# Reading a minibinder's interface with an ABC transporter ATPase

The target is an ABC transporter ATPase, or possibly one domain of it: MFVDYTDISDDAKVWIYPSSRKFYNTEIEELENKIKSFIDSWQKEDENFKASYQFLHNRFIVLVVECSETPISNTAIDASVSFILKLQETYKVDLLDKMNVCFKQGKFVQYKELKDFKKLLKNKALTGKSIIFDNLINNNYDFKNFWEMPIEDSWYSRFL

The starting minibinder is: SSEDEEDEIVLPAWYLIHIVVKDSDDDISKDIIRKEAKRYKKDVSLDDVRDILIEQIEFVKRQSEERGGKEAKLEALNRMLEVLNQ

Backbone model:
Amino acid sequence: MFVDYTDISDDAKVWIYPSSRKFYNTEIEELENKIKSFIDSWQKEDENFKASYQFLHNRFIVLVVECSETPISNTAIDASVSFILKLQETYKVDLLDKMNVCFKQGKFVQYKELKDFKKLLKNKALTGKSIIFDNLINNNYDFKNFWEMPIEDSWYSRFL
Amino acid sequence: SSEDEEDEIVLPAWYLIHIVVKDSDDDISKDIIRKEAKRYKKDVSLDDVRDILIEQIEFVKRQSEERGGKEAKLEALNRMLEVLNQ
Repeated sequence: MFVDYTDISDDAKVWIYPSSRKFYNTEIEELENKIKSFIDSWQKEDENFKASYQFLHNRFIVLVVECSETPISNTAIDASVSFILKLQETYKVDLLDKMNVCFKQGKFVQYKELKDFKKLLKNKALTGKSIIFDNLINNNYDFKNFWEMPIEDSWYSRFL
Repeated sequence: SSEDEEDEIVLPAWYLIHIVVKDSDDDISKDIIRKEAKRYKKDVSLDDVRDILIEQIEFVKRQSEERGGKEAKLEALNRMLEVLNQ
């Protein structure tokens, strides 16, 4: 059942899909309508979970699922992956490539390969104080509190 | 170059660990780990995954000690490590 994001509990599961490019302003309304429509149809008759989404920085699609008594089924997870694959085809973007690193450089959110990220650290364009996105967090509490963090506080600090 | 080798192993292994522990709450097995590695299409050995998993467990432990929480994640990571160590 689609609910407002603010109604989702802290222990809800989170999936973060960074897009390889920012979505164009002309794409955003259609994109959010597709996400809402998917969430409305996501739950099968015998499943009962609350779901919501966030779309952030014109780049990150975030799905959030609150289960009560039973975990989300593998069938439901597979349906969400199929939906993301359709978005990739529709908008000609990568959403499933987790090998890229997302960070803030000034006001801009960047999406770079690890080698390019490491070069920016070496030439001091990024520092331990620079903000990085931990796109592999898995619950709503961590999403609200630890998704954006200084590089020095993140697992990426190993590259400093 | 050790930096290039680290790039070829570290992120793929880290991503695989994330997928396994996120999608396999109480039912982690070597078959699940192998299935996700194949779906992922990177040549990352289970030994490489184990090495990165040990490092990640230590990092998450430190986060938990400093900020609280993360107990369910640590438990899942340790279950995965037990499976890999047999």

All structures and binding outcomes here are computed, and none has been checked by experiment.

## Helix 1 and its neighbours

The first mutant pairs K22L with F59Y, and predicted binding holds level with the baseline, the best design so far (here, the starting sequence). Binder K22 rests against target W15 and N138, while leucine only grazes target K13 and N138. Tyrosine at 59 keeps the phenylalanine's contacts with target S154 and W155. The binder shifts and gains contacts with target Y141 and D142, which may offset the loss at 22. Neither change is kept.

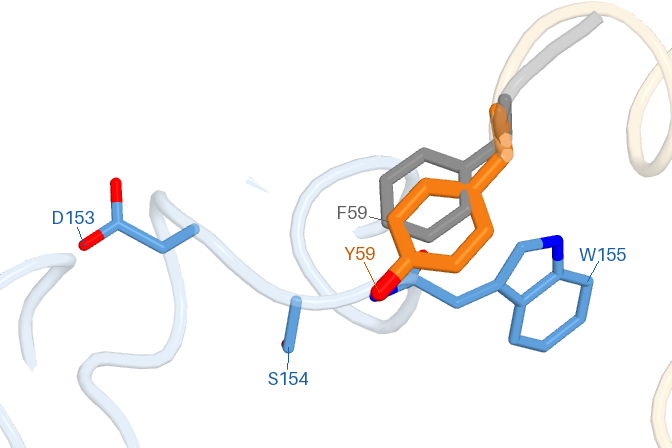
F59Y beside target D153, S154 and W155, with the old side chain in gray, the new one in orange and target residues in blue. These views use one predicted model apiece and draw its polar contacts as dashes; the discussion ignores those that don't recur across predictions.

The effect of Y15A on predicted binding is a reduction. The binder's tyrosine lies against target K98, M99 and L136, and the alanine mutant has no reliably modelled position on the target. Removing the ring, with its surroundings unchanged, probably leaves that patch poorly covered.

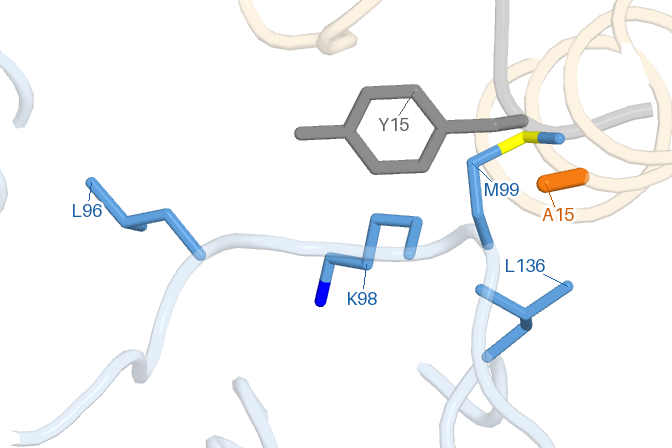
Y15A with target L96, K98, M99 and L136.

D7V plus Q63Y versus the baseline: predicted binding is far worse. Binder D7 forms a salt bridge with target K118, while Q63 only skims target M149 and D153. The mutant cannot be placed with confidence. Valine cannot make the charge pair and tyrosine may crowd its site, but their effects cannot be separated.

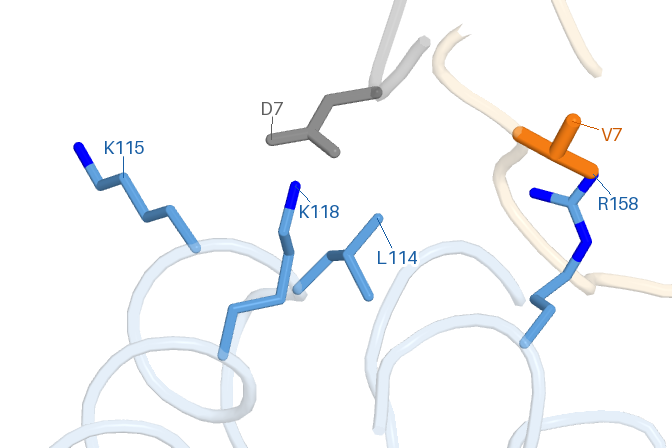
D7V, overlaid on the baseline pose, near target L114, K115, K118 and R158.

With R39L, in helix 2, predicted binding holds. Neither side chain makes a lasting contact with the target, which may explain the tolerance. Contacts appear elsewhere, including a salt bridge from binder D4 to target K118, but bring no clear advantage, and R39 stays.

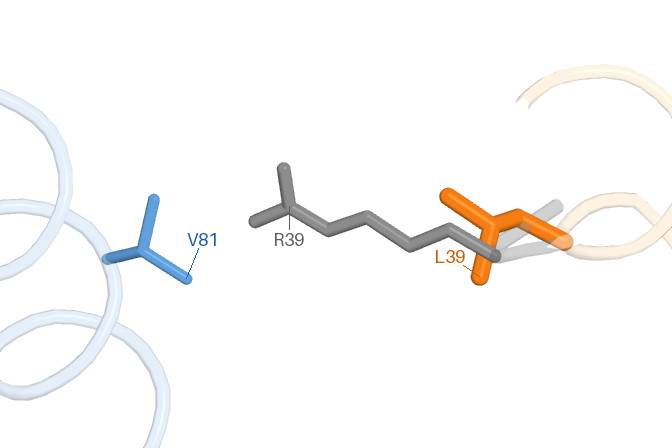
R39L near target V81.

Judged against the baseline, D25L reduces predicted binding. This loop aspartate has no steady partner on the target, and the mutant's placement is uncertain, so contacts do not explain the result. Leucine may suit the shape of the binder's loop less well.

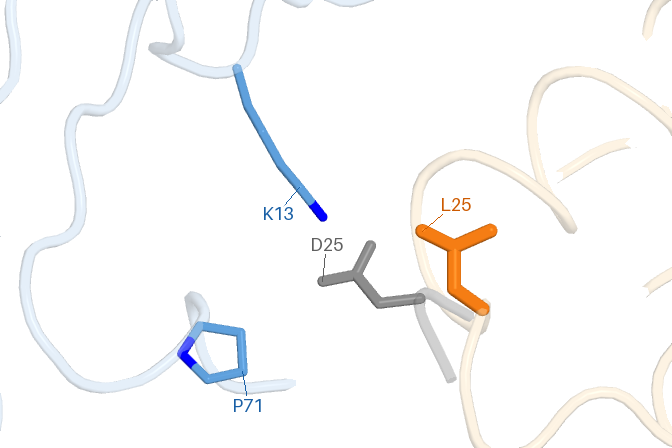
D25L, overlaid on the baseline pose, near target K13 and P71.

## Around target L136, W155 and W15

L11I with H18W, set against the baseline: worse predicted binding. Binder L11 nestles against target M99 and L114, and H18 both touches target L136 and hydrogen bonds to its backbone. No dependable pose emerges for the mutant. Tryptophan may be too large to preserve that bond, or isoleucine's branching may fit the hydrophobic patch poorly.

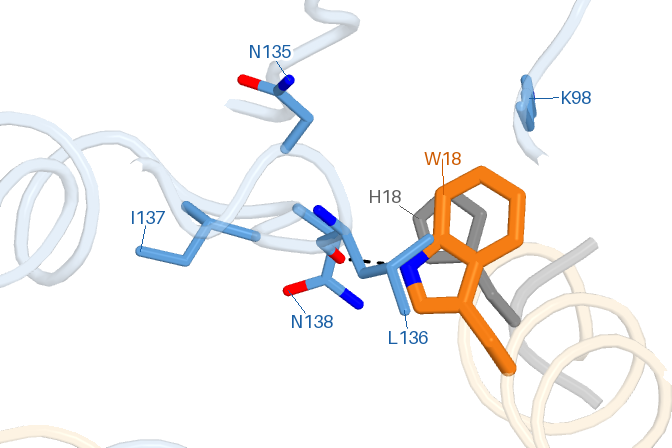
H18W among target K98, N135, L136, I137 and N138.

When the change is F59V, predicted binding worsens. The ring on binder helix 3 lies against target S154 and W155, and the valine mutant cannot be positioned reliably. Valine is hydrophobic too, but probably too short to reach a surface that both phenylalanine and tyrosine cover.

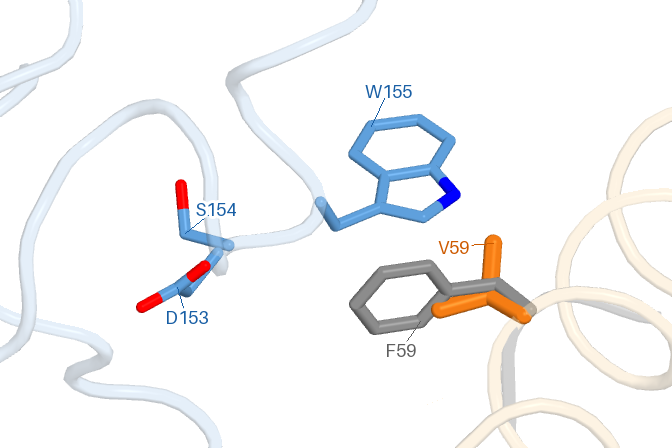
F59V, overlaid on the baseline pose, beside target D153, S154 and W155.

The joint effect of L11K and H18F is a reduction in predicted binding. The mutant's pose is uncertain, but chemistry suggests two costs. Lysine brings a charge to where leucine meets target M99 and L114, and a phenylalanine side chain cannot reproduce histidine's hydrogen bond to the target L136 backbone.

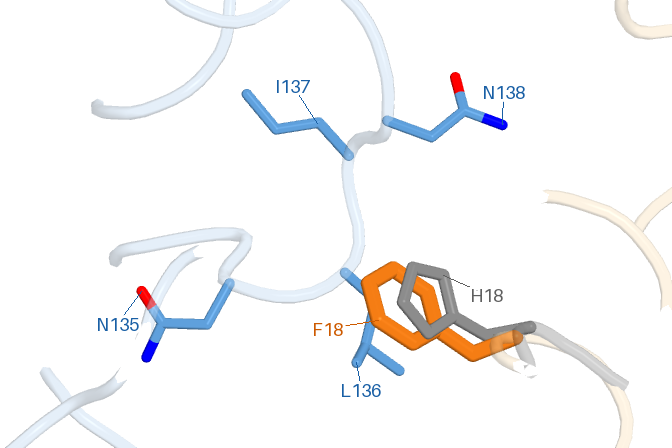
H18F, overlaid on the baseline pose, beside target N135, L136, I137 and N138.

D23L versus the baseline: binding is expected to be worse. Binder D23, late in helix 1, has no persistent target contact at this stage, and the mutant yields no trustworthy pose. The contacts offer no explanation, and the starting sequence remains the baseline.

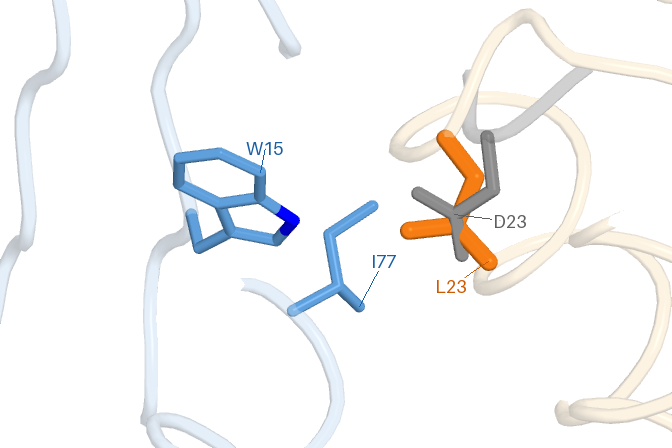
D23L near target W15 and I77.

## Helix 4 and target D142

Next comes K70R, and predicted binding improves greatly. The binder's lysine only brushes target D142, whereas arginine forms a salt bridge with it and lies against both D142 and F146. Arginine's broad, flat, charged tip plausibly suits a site where an acid adjoins an aromatic ring. Binder Q63 also gains contact with target F146, and binder R67 hydrogen bonds to the target N145 backbone. K70R joins the baseline.

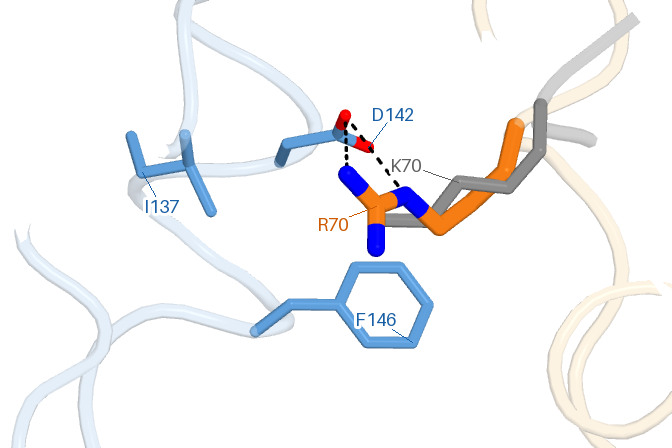
K70R with target I137, D142 and F146.

## Helix 1 along target K98, M99 and K118

The effect of W14T together with Y15A, judged against this new baseline, is an improvement in predicted binding. Binder W14 spreads across target D134, L136, W155 and Y156, while threonine instead hydrogen bonds to W155. At 15, alanine retains contact with target K98 but gives up M99 and L136. Binder H18 and I19 now reach target K98 as well.

Y15A alone lowers predicted binding in the starting sequence, so context appears to matter. Shrinking both neighbours may let the helix settle in a way that shrinking one does not, although K70R is now present too and W14T is not tested alone. Both changes carry forward.

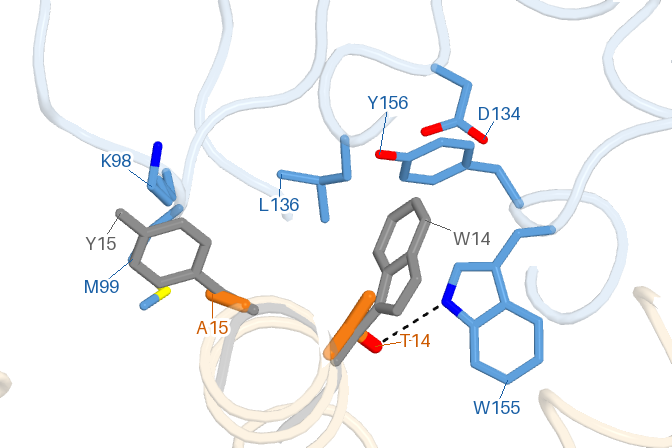
W14T and Y15A facing target K98, M99, D134, L136, W155 and Y156.

L11S plus I19E versus the baseline: far worse predicted binding. Serine still touches target M99 but loses L114, and glutamate replaces isoleucine's packing against target K98 with a salt bridge. The binder shifts, breaking its D4 salt bridge to target K118 and its H18 hydrogen bond to the target L136 backbone. New charge pairs apparently cannot make up for the lost fit, though either change could be responsible.

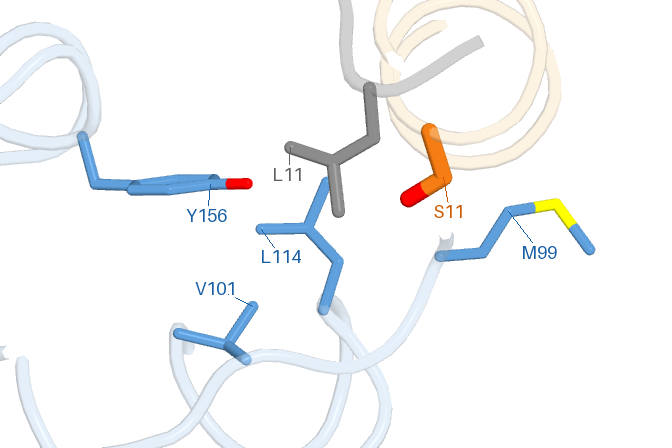
L11S with target M99, V101, L114 and Y156.

For P12A, predicted binding improves. Both residues sit against target M99, and binder V10 actually loses contact with target F159, so contacts do not account for the gain. A likely reason lies within the binder: proline interrupts a helix's backbone hydrogen bonding, while alanine supports it. P12A is kept.

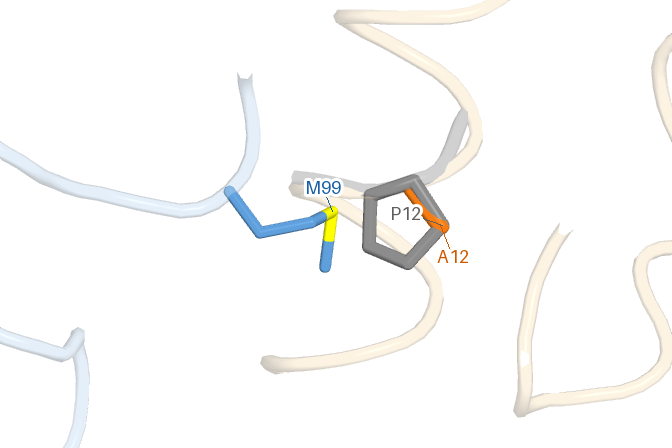
P12A beside target M99.

The predicted effect of E3L is weaker binding than the baseline's. Either side chain makes only glancing contact with target K118. Farther away, binder R67 gains a salt bridge to target D142, while binder H18 and Q63 lose contact with target K98 and F146, respectively. An acid may be useful near the target's lysine even without close contact, and E3 stays.

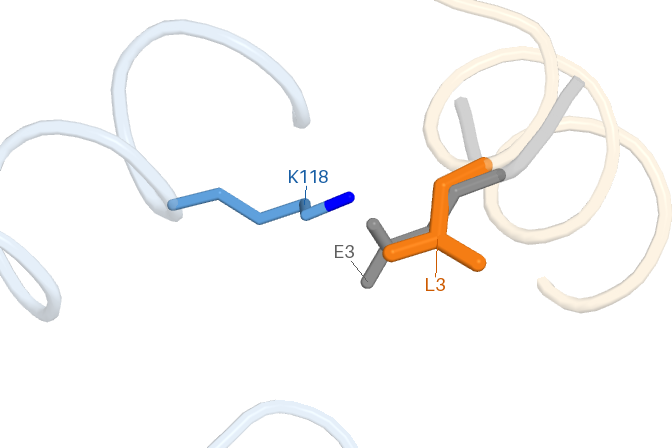
E3L near target K118.

## Helix 3, the loops and the edges of the site

D23P with F59V, compared with the baseline: predicted binding is far worse. Position 23 trades faint contacts with target W15 and N74 for a faint one with K13. Valine loses the ring's hold on target D153, S154 and W155, the binder shifts, and its T14 and H18 lose hydrogen bonds to target W155 and N138. F59V is already unfavorable alone, and proline may add strain to helix 1.

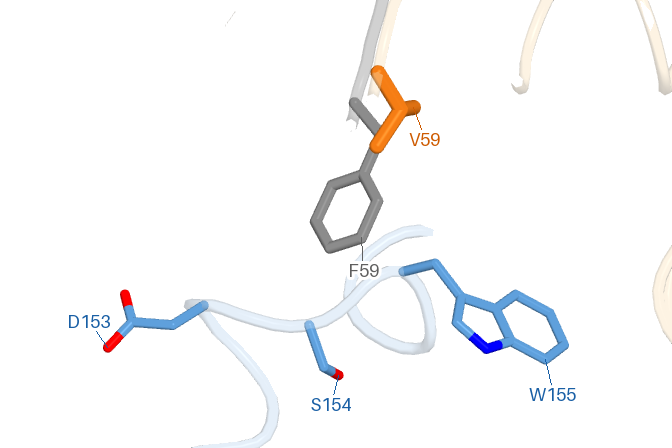
F59V with target D153, S154 and W155.

When D25P and K42L arrive together, predicted binding improves. Binder K42 has no steady target contact, but leucine reaches target M99, a natural hydrophobic partner. Position 25 stays peripheral, skimming target P71 before and K13 after, so any benefit from proline may come from stiffening the loop.

Elsewhere, binder E8 meets target M99, binder L11 reaches target W155, and binder D23 hydrogen bonds to target W15. Binder T14 and H18 lose their hydrogen bonds to target W155 and L136. Both changes enter the baseline, and neither can be credited alone.

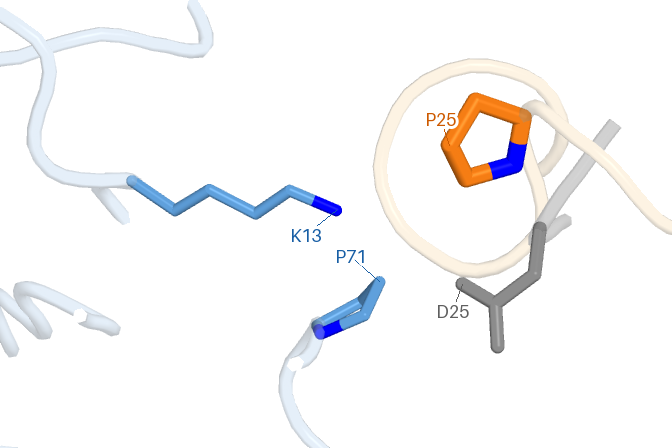
D25P near target K13 and P71.

The effect of E66K on predicted binding is neutral. The loop glutamate lightly touches target Y141 and F146, while the lysine mutant makes a backbone hydrogen bond to Y141. Such a bond needs no particular side chain, which may be why reversing the charge matters little. E66 is retained.

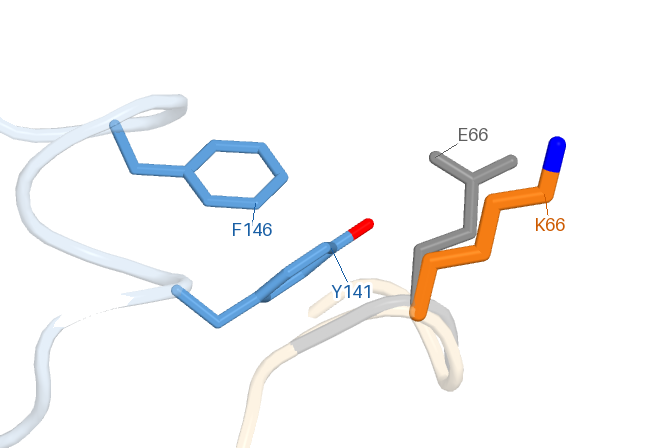
E66K beside target Y141 and F146.

E3D versus the baseline: predicted binding is about the same. Both acids just graze target K118. Taken with E3L, this suggests that charge or polarity counts for more than length here. The baseline is unchanged.

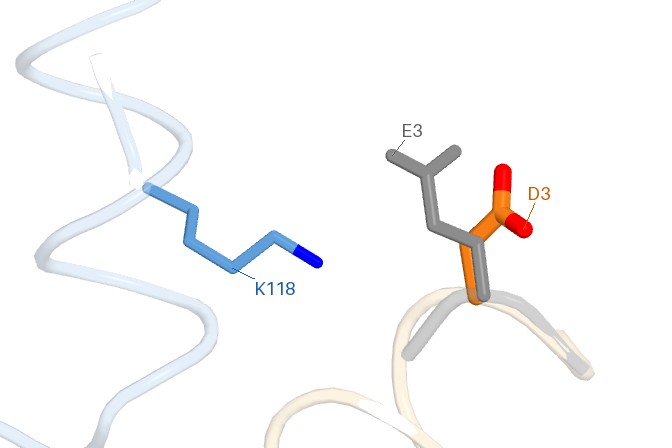
E3D near target K118.

## What this target wants from a binder

The best design of the series carries P12A, W14T, Y15A, D25P, K42L and K70R. Its interface is confidently modelled, and it is predicted to bind far better than the start.

Its sequence is: SSEDEEDEIVLAATALIHIVVKDSPDDISKDIIRKEAKRYKLDVSLDDVRDILIEQIEFVKRQSEERGGREAKLEALNRMLEVLNQ

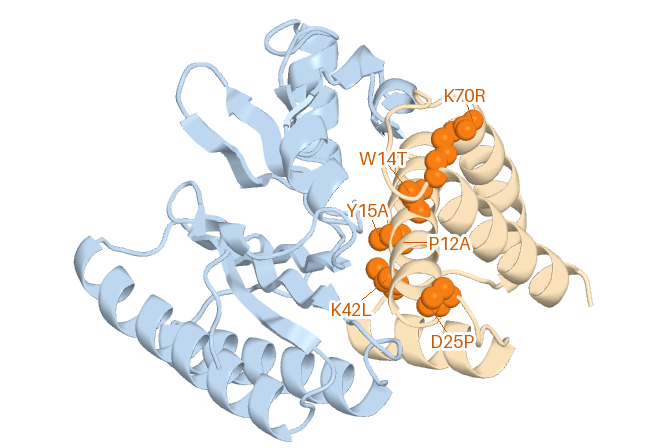
The whole final complex, with the target in pale blue, the binder in pale orange and side chains that differ from the start as orange spheres.

The predictions favor an interface carried by helix 1, with hydrophobic cover around target M99. Binder L11 meets target M99, L114 and W155, and binder A12 and L42 also touch M99. Small residues at 14 and 15 are favored as a pair, as are P25 and L42 in the loops. Binder H18 sits against target L136 and binder I19 against target K98, though neither is tested alone.

Around this core, the predictions favor an aromatic ring at binder 59 against target S154 and W155, and acids at binder 3, 4 and 7 near target K118. They strongly prefer arginine to lysine at 70, although in the final model it is binder R67 that holds target D142 and F146.

They argue against proline at binder 12, valine at 59, leucine at 3, 23 or 25, and trimming Y15 on its own. Polar residues at 11 and larger rings at 18 also look risky, with the caveat that this evidence comes only from double mutants.